Side-chain changes in a nanobody designed against prephenate dehydrogenase

The target is prephenate dehydrogenase from Alteromonadaceae, possibly a single domain of it: MSKIIEALNENLRVIYRKSVDADAALNTLQAKGKGKFDSVFVDGSGFTTRNKRFGPYVEELAGEVAQLVDADPSTLNKELPAIVKKIELLLTTLTQFKKTVS

The starting nanobody, numbered sequentially along its chain, is: QVQLVESGGGLVQAGGSLRLSCAASRRLSSFAVMAWFRQAPGKEREFVAKIIIMIDITTYGDSVKGRFTISRDKGKNTVYLQMDSLKPEDTAVYYCAAQREFRFSDPPGSFDYWGQGTQVTVSS

This is the structural model for those sequences.
Amino acid sequence: MSKIIEALNENLRVIYRKSVDADAALNTLQAKGKGKFDSVFVDGSGFTTRNKRFGPYVEELAGEVAQLVDADPSTLNKELPAIVKKIELLLTTLTQFKKTVS
Amino acid sequence: QVQLVESGGGLVQAGGSLRLSCAASRRLSSFAVMAWFRQAPGKEREFVAKIIIMIDITTYGDSVKGRFTISRDKGKNTVYLQMDSLKPEDTAVYYCAAQREFRFSDPPGSFDYWGQGTQVTVSS
Repeated sequence: MSKIIEALNENLRVIYRKSVDADAALNTLQAKGKGKFDSVFVDGSGFTTRNKRFGPYVEELAGEVAQLVDADPSTLNKELPAIVKKIELLLTTLTQFKKTVS
Repeated sequence: QVQLVESGGGLVQAGGSLRLSCAASRRLSSFAVMAWFRQAPGKEREFVAKIIIMIDITTYGDSVKGRFTISRDKGKNTVYLQMDSLKPEDTAVYYCAAQREFRFSDPPGSFDYWGQGTQVTVSS
């Protein structure tokens, strides 16, 4: 397994754990009737998913990382920048969301 | 053809331990998630534990947290369920299950492959 794939998986571990917590907080807020819930990300994010929860975005990202495990170097170089941007977007958004609900 | 075969079930006294094994006919890396479910007579199938293969994250049902541990052998196509501090309420048929593609939720319907089950009986 390449060091690049190991790094992607480590980021995905962090994103998964944060997303479980974030979606639980969103479920609690919705149950209390607080706030309006639009999609987590709008057009231009790079994600094809549109959802009020983080989980489906984690599903999309995990699938893309899984496709890279056996990819040749040409494919890896082509696809990696988009995946890194998605990771950064998710991490930034999850961190900001946690500050908002704390 | 994907086959999952459970083993390690049996009779044990309350407070005891058992270790279940699930042997897969394919490399574990061909699955996104491996999980254990259980079903007691007259009850619905209940989520016990899962492992997300690619990122090696485990999660547990509330009734087994702190007592059960899911793990895998990276050198074998095998997933384990270590069951400690067993209670009579843990008596059930235990099933191994697998998802081809990662799903964030874990209802039984999201799992593509199932084993035949192994009986665990915990006596008081």

All structures and effects on binding described here come from prediction, not from laboratory measurement.

Our first mutant is I55->M, and the predicted verdict is an improved binder. In CDR2, I55 packs against the target's N9, L12, R13 and Y16 and makes a backbone hydrogen bond to R13. Methionine keeps all of this except the packing on N9. No contact is gained, so the benefit may come from an unbranched, flexible chain settling more comfortably against the helix. This mutant becomes the baseline, the best design so far, on which the next swap is made.

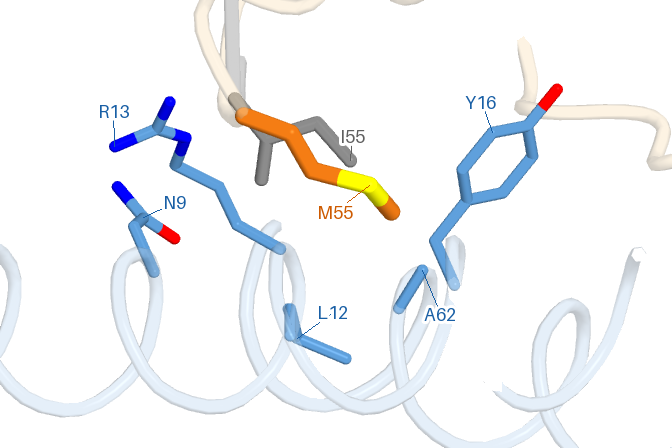
I55->M beside the target's N9, L12, R13 and Y16, with the old side chain gray, the new one orange and target residues blue. Here and below, any dashes link polar atoms that lie close in one sampled model; the text counts only contacts that most of the models share.

If S105->R is made, binding is likely to be comparable. This CDR3 serine only grazes the target's E59, and so does the arginine. Opposite charges can attract, but no salt bridge appears, and the baseline keeps its serine.

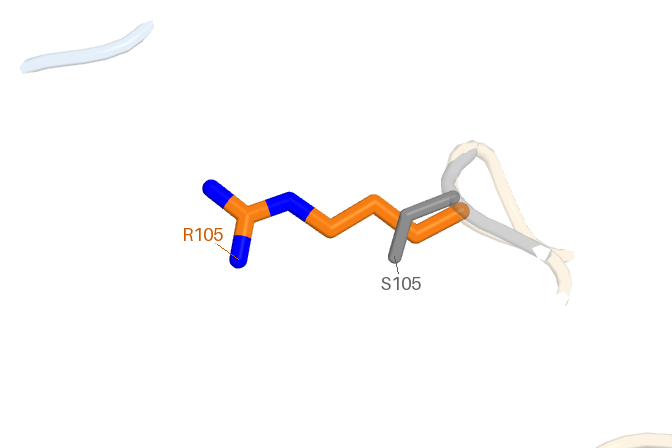
S105->R, with no target residue near enough to be drawn.

With M54->Q, predicted binding is enhanced. In the baseline, this CDR2 methionine lies against the target's N9, L12, A62, V65 and A66, with a backbone hydrogen bond to N9. Glutamine retains only the packing on A62, but its side chain hydrogen-bonds to N9 and to the backbone of A62. Nearby, binder I57 loses touch with target R17. Polar bonds bridging two helical stretches of the target seem to repay the lost packing, and Q54 joins M55 in the baseline.

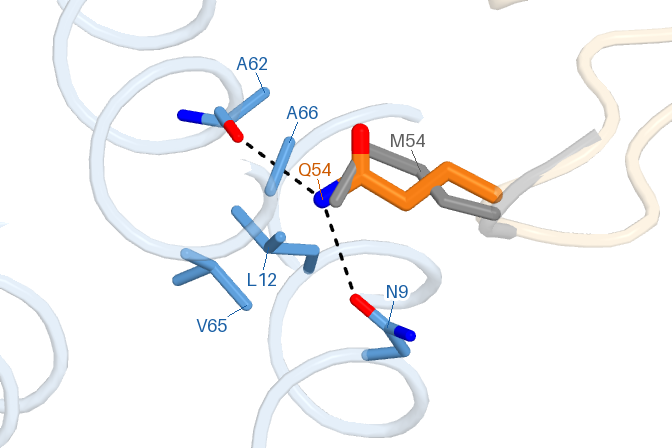
M54->Q among the target's N9, L12, A62, V65 and A66.

For F104->L, the predicted verdict is a severely impaired binder. The CDR3 phenylalanine spans the target's Y16, S19, V20, G55, V58 and E59, while its backbone bonds to E59. Leucine keeps that bond but packs only on G55 and E59, and binder F102 also loses target V58. Leucine is hydrophobic too, so the trouble is probably its shorter reach. F104 stays.

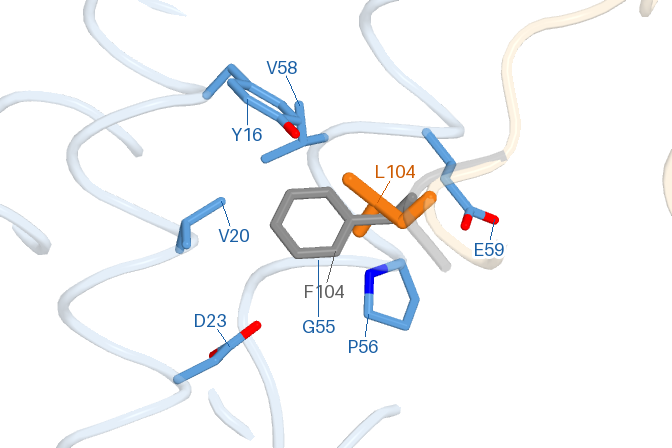
F104->L with the target's Y16, V20, G55, V58 and E59.

If Q54->N is made, binding is expected to be poorer. Asparagine offers the same amide on a chain one carbon shorter. The glutamine's hydrogen bonds to target N9 and A62 disappear, along with its packing on A62, leaving only a glancing touch on N9. The amide apparently cannot reach its partners, and the baseline keeps Q54.

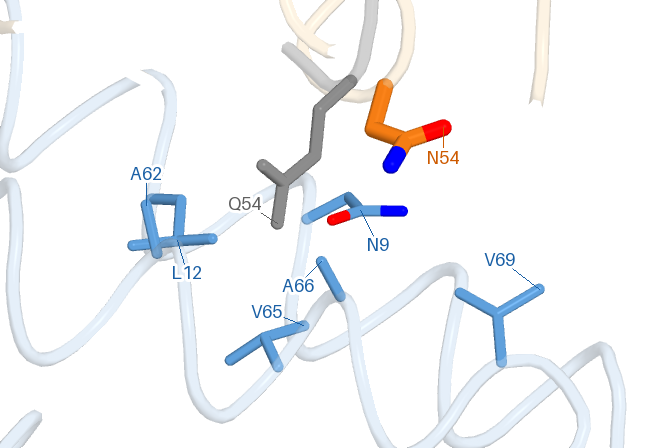
Q54->N near the target's N9, L12, A62, V65 and A66.

In mutant D56->N, predicted binding is preserved. Aspartate and asparagine at this CDR2 position both just brush the target's R13. Removing the negative charge makes little difference, which suggests that the aspartate is no important partner for that arginine. The swap is not carried forward.

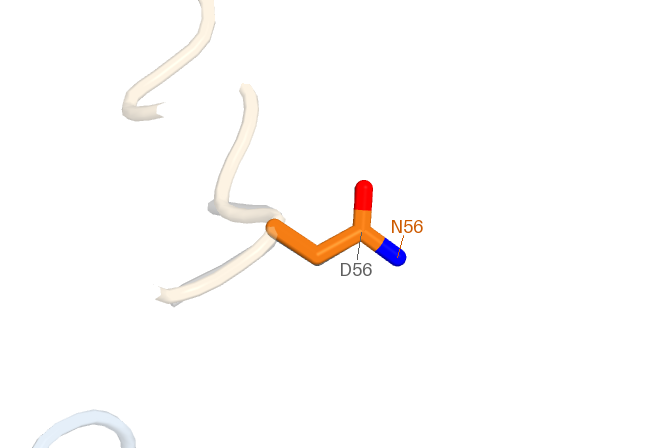
D56->N, with no target residue lying close enough to show.

Next is P107->A, which the prediction judges an improved binder. Neither residue at this CDR3 position makes steady contact with the target, and the only change noted elsewhere is that binder Q54 loses its side-chain hydrogen bond to target N9. The contacts do not explain the gain. Proline restricts the backbone, so replacing it may let the loop sit more favorably. The baseline now carries Q54, M55 and A107.

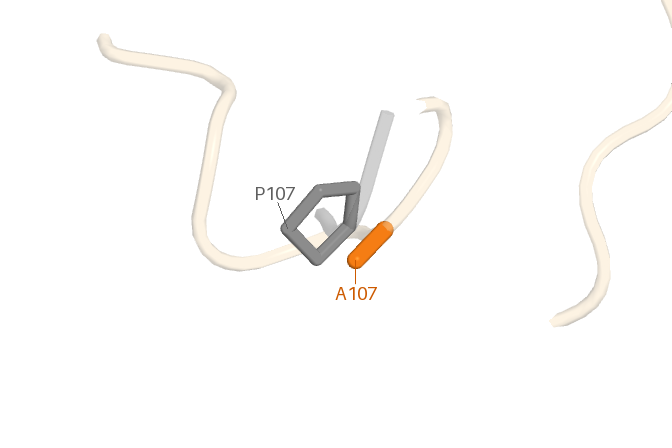
P107->A, with no target residue within drawing range.

If F104->N is made, binding is likely to be far poorer. Of the phenylalanine's broad packing, asparagine retains only the contact with target G55, though the backbone bond to E59 survives. Binder K50 also loses a hydrogen bond to target Y16. A short polar side chain seems a poor cover for a surface that includes the target's V20 and V58, and the swap is dropped.

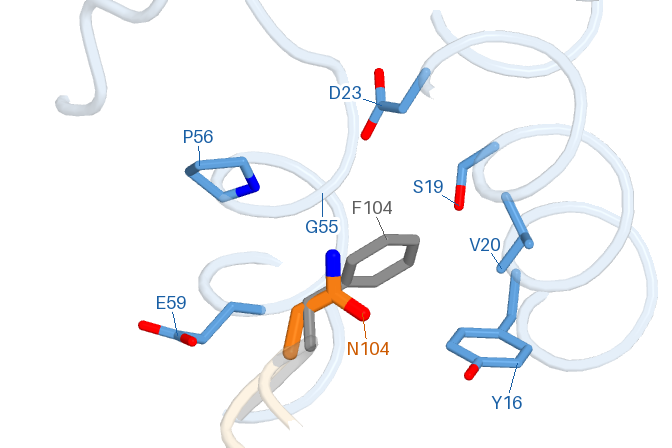
F104->N with the target's Y16, S19, V20, G55 and E59.

With K50->Y, predicted binding is greatly diminished. The CDR2 lysine hydrogen-bonds to the target's Y16, whereas the tyrosine mutant cannot be placed on the target with confidence, so there are no new contacts to read. A rigid ring may simply not fit where a slender lysine does. K50 remains.

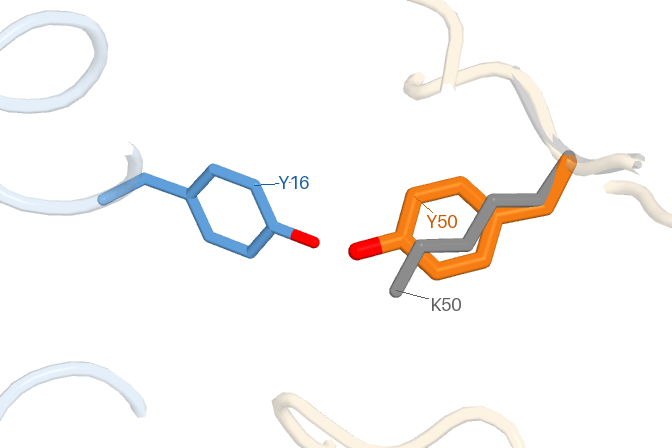
K50->Y beside the target's Y16, with the mutant superimposed on the baseline's pose.

For F104->Y, the computed verdict is an impaired binder. Tyrosine still packs on the target's Y16, V20 and G55 and keeps the backbone bond to E59. It adds hydrogen bonds to S19 and the backbone of V20, and binder Q54 regains its side-chain bond to target N9. However, the packing on S19, V58 and E59 is gone. Accommodating the hydroxyl may pull the ring out of position, so extra hydrogen bonds need not be a net gain. Phenylalanine is retained.

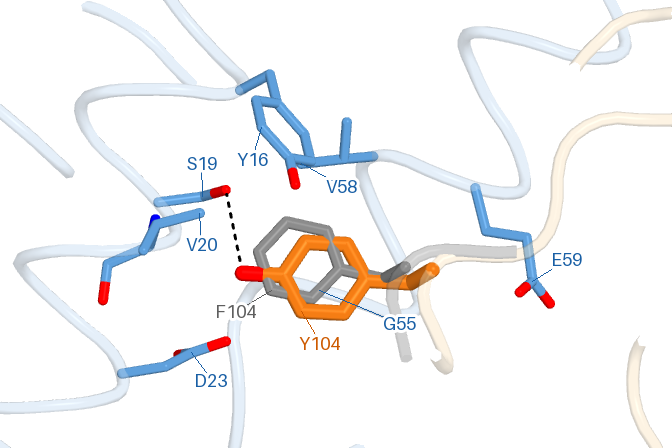
F104->Y among the target's Y16, S19, V20, G55, V58 and E59.

If Q54->N is made again, now with A107 present, binding is expected to be comparable. Here the glutamine bonds through its own backbone to target N9, bonds to the backbone of A62 and packs on A62. Asparagine once more only skims N9. Perhaps there is less to lose now that the glutamine's side-chain bond to N9 is absent, but the contacts do not settle this. The same swap can have different costs in different backgrounds. Q54 stays.

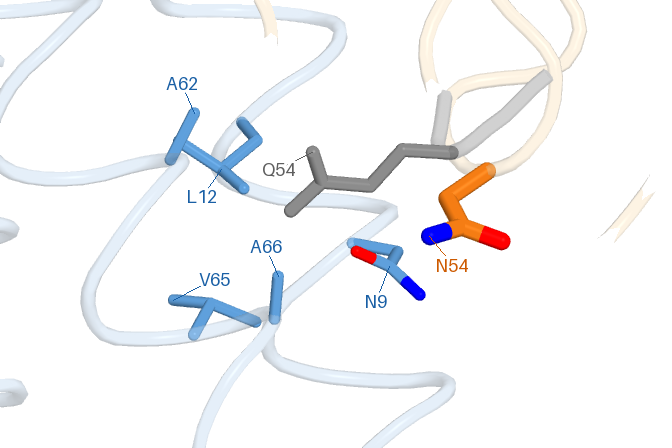
Q54->N in the A107 background, near the target's N9, L12, A62, V65 and A66.

With F104->L repeated on this baseline, predicted binding is diminished, though less sharply than before. Leucine now reaches the target's Y16 as well as G55 and E59, and keeps the backbone bond, but still misses S19, V20 and V58. Binder Q54 recovers its side-chain bond to target N9, while binder K50 loses its bond to Y16 and binder F102 loses V58. Leucine again appears too short, and the baseline is unchanged.

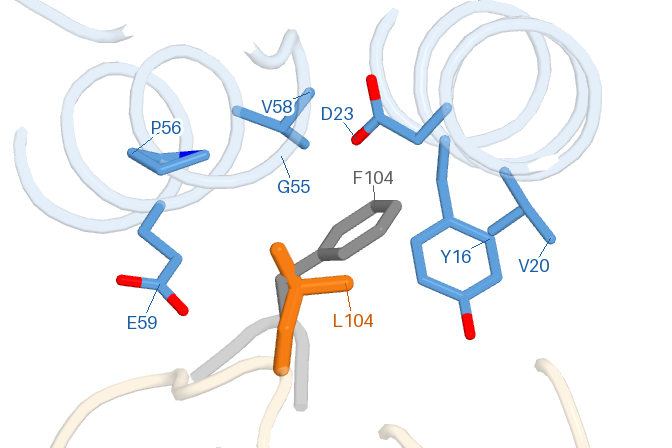
F104->L in the A107 background, with the target's Y16, V20, G55, V58 and E59.

Now consider F102->G, predicted to be a badly impaired binder. This CDR3 phenylalanine rests on the target's Y16, V58, E59 and A62, touching both helical stretches. With glycine, no reliable bound arrangement emerges. Deleting the ring presumably leaves a gap in the interface, and glycine may also loosen the loop. F102 is kept.

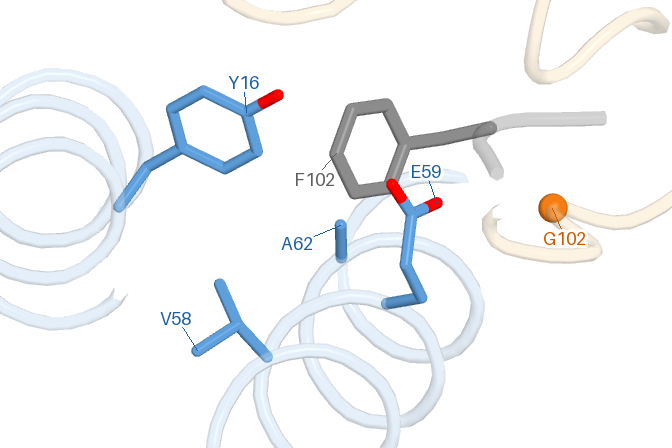
F102->G with the target's Y16, V58, E59 and A62.

If I52->P is made, binding is likely to be much poorer. The CDR2 isoleucine packs against the target's Y16, which proline hardly reaches. A new hydrogen bond from binder T59 to Y16 does not make up for the change. Proline probably costs both hydrophobic contact and the backbone shape that presents the loop, so isoleucine stays.

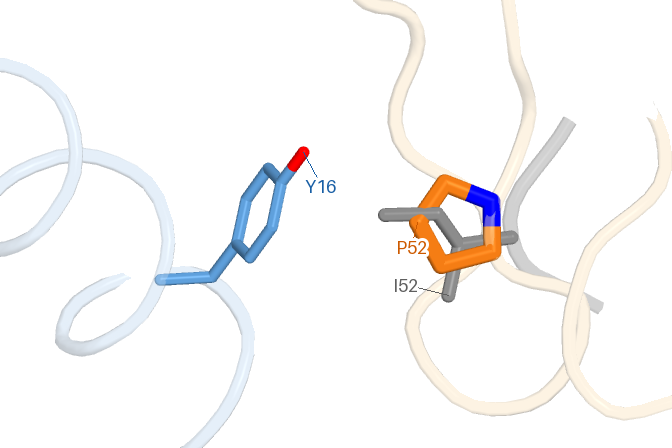
I52->P next to the target's Y16.

In mutant F104->M, computed binding is preserved. Methionine packs on the target's Y16, G55, V58 and E59 and keeps the backbone bond to E59, although S19 and V20 are released and binder K50 loses its bond to Y16. Notice that methionine holds V58, which leucine, asparagine and tyrosine all lose. This suggests that nonpolar reach from Y16 across to V58 matters more than an aromatic ring as such. With no clear gain, the baseline keeps F104.

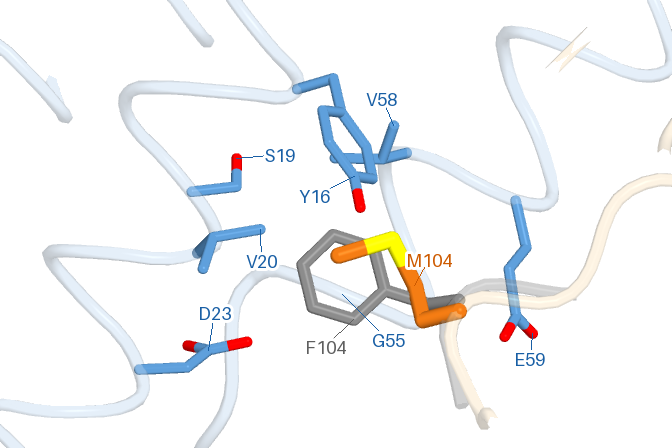
F104->M among the target's Y16, S19, V20, G55, V58 and E59.

For I52->K, the predicted verdict is a greatly impaired binder. Isoleucine provides a nonpolar face for the target's Y16, and with lysine the model finds no convincing way to dock the nanobody. Burying a charge here is probably costly. Together with the proline mutant, this points to a need for snug hydrophobic packing, and I52 remains.

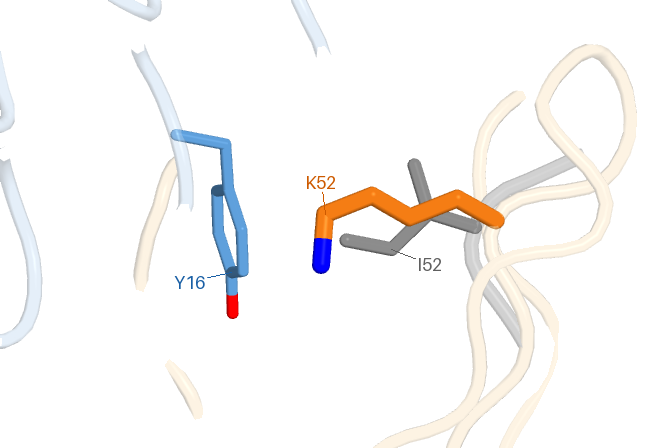
I52->K beside the target's Y16, with the mutant overlaid on the baseline's pose.

If F102->W is made, binding is expected to be far poorer. Tryptophan touches the same target residues as phenylalanine: Y16, V58, E59 and A62. The differences lie with its binder neighbors, as M55 loses target Y16, F104 loses target V58 and T59 comes to rest on Y16. The larger ring seems to crowd them out of place. Since glycine also fares badly, this site appears to need a closely matched size, and phenylalanine stays.

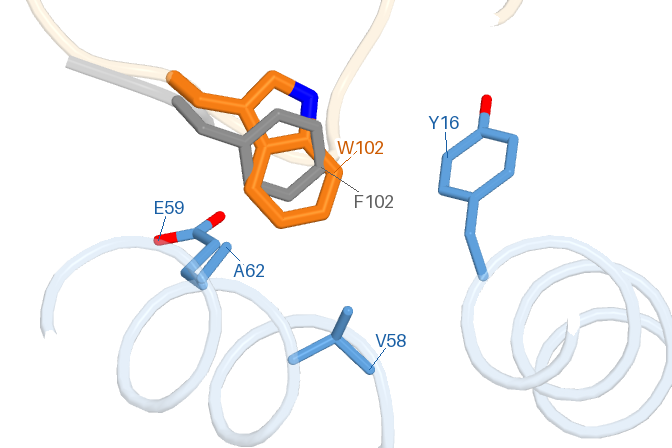
F102->W against the target's Y16, V58, E59 and A62.

With Q54->L, predicted binding is preserved. Leucine keeps the backbone bond to the target's N9, gives up glutamine's hydrogen bond and packing at A62, and packs on N9, L12, V65 and A66 instead. The position evidently accepts either polar or hydrophobic contact, although the earlier methionine shows that broad packing alone is no guarantee of an advantage. The swap is not adopted.

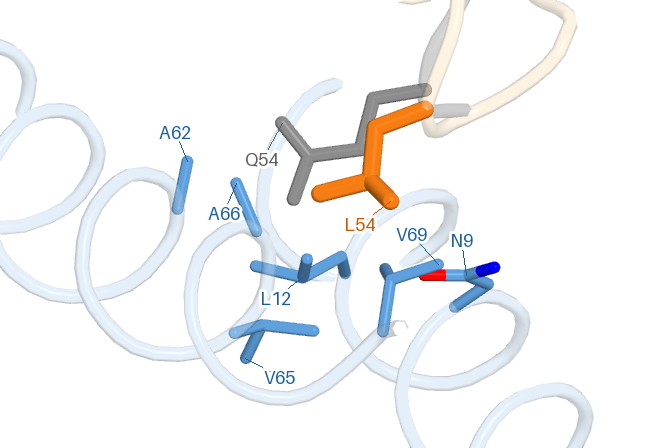
Q54->L among the target's N9, L12, A62, V65 and A66.

The best design overall is therefore M54->Q/I55->M/P107->A. It is predicted to bind far better than the starting nanobody, and its interface is modelled with confidence.

Its sequence is: QVQLVESGGGLVQAGGSLRLSCAASRRLSSFAVMAWFRQAPGKEREFVAKIIIQMDITTYGDSVKGRFTISRDKGKNTVYLQMDSLKPEDTAVYYCAAQREFRFSDAPGSFDYWGQGTQVTVSS

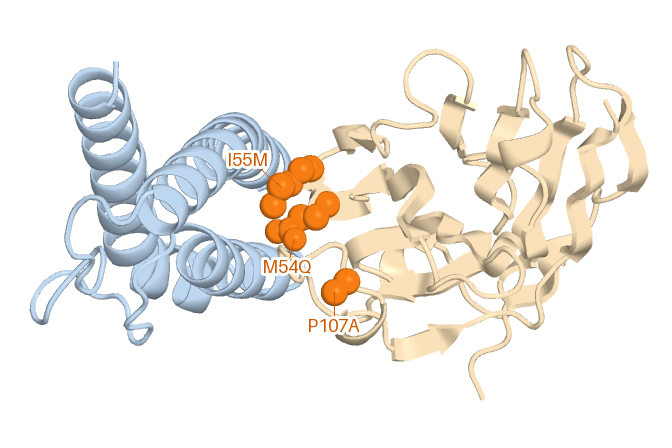
The final complex, with the target pale blue, the binder pale orange and the side chains that differ from the start as orange spheres.

What the predictions favor for this target is close, largely hydrophobic packing around its Y16 and across to its V58, E59 and A62. The binder surrounds Y16 with I52, M55 and I57 from CDR2 and F102 and F104 from CDR3, while K50 supplies a hydrogen bond. Backbone bonds from binder M55 to target R13 and from binder F104 to target E59 complete this core.

On the binder, position 102 favors phenylalanine, and position 104 a large nonpolar side chain that reaches target V58, either phenylalanine or methionine. Position 52 does best with isoleucine among the residues tried, and 55 prefers methionine to isoleucine. Lysine is worth keeping at 50, though the F104->M result suggests that its hydrogen bond is not the whole reason. Position 54 is more forgiving, with glutamine and leucine comparable and asparagine less dependable. Away from direct contact, alanine is preferred to proline at 107, while the charge changes tried at 56 and 105 bring little.

The predictions argue against tyrosine at 50, proline or lysine at 52, glycine or tryptophan at 102, and leucine, asparagine or tyrosine at 104. Around the target's Y16 and V58, they favor a side chain that fits over one that merely adds bulk or hydrogen bonds.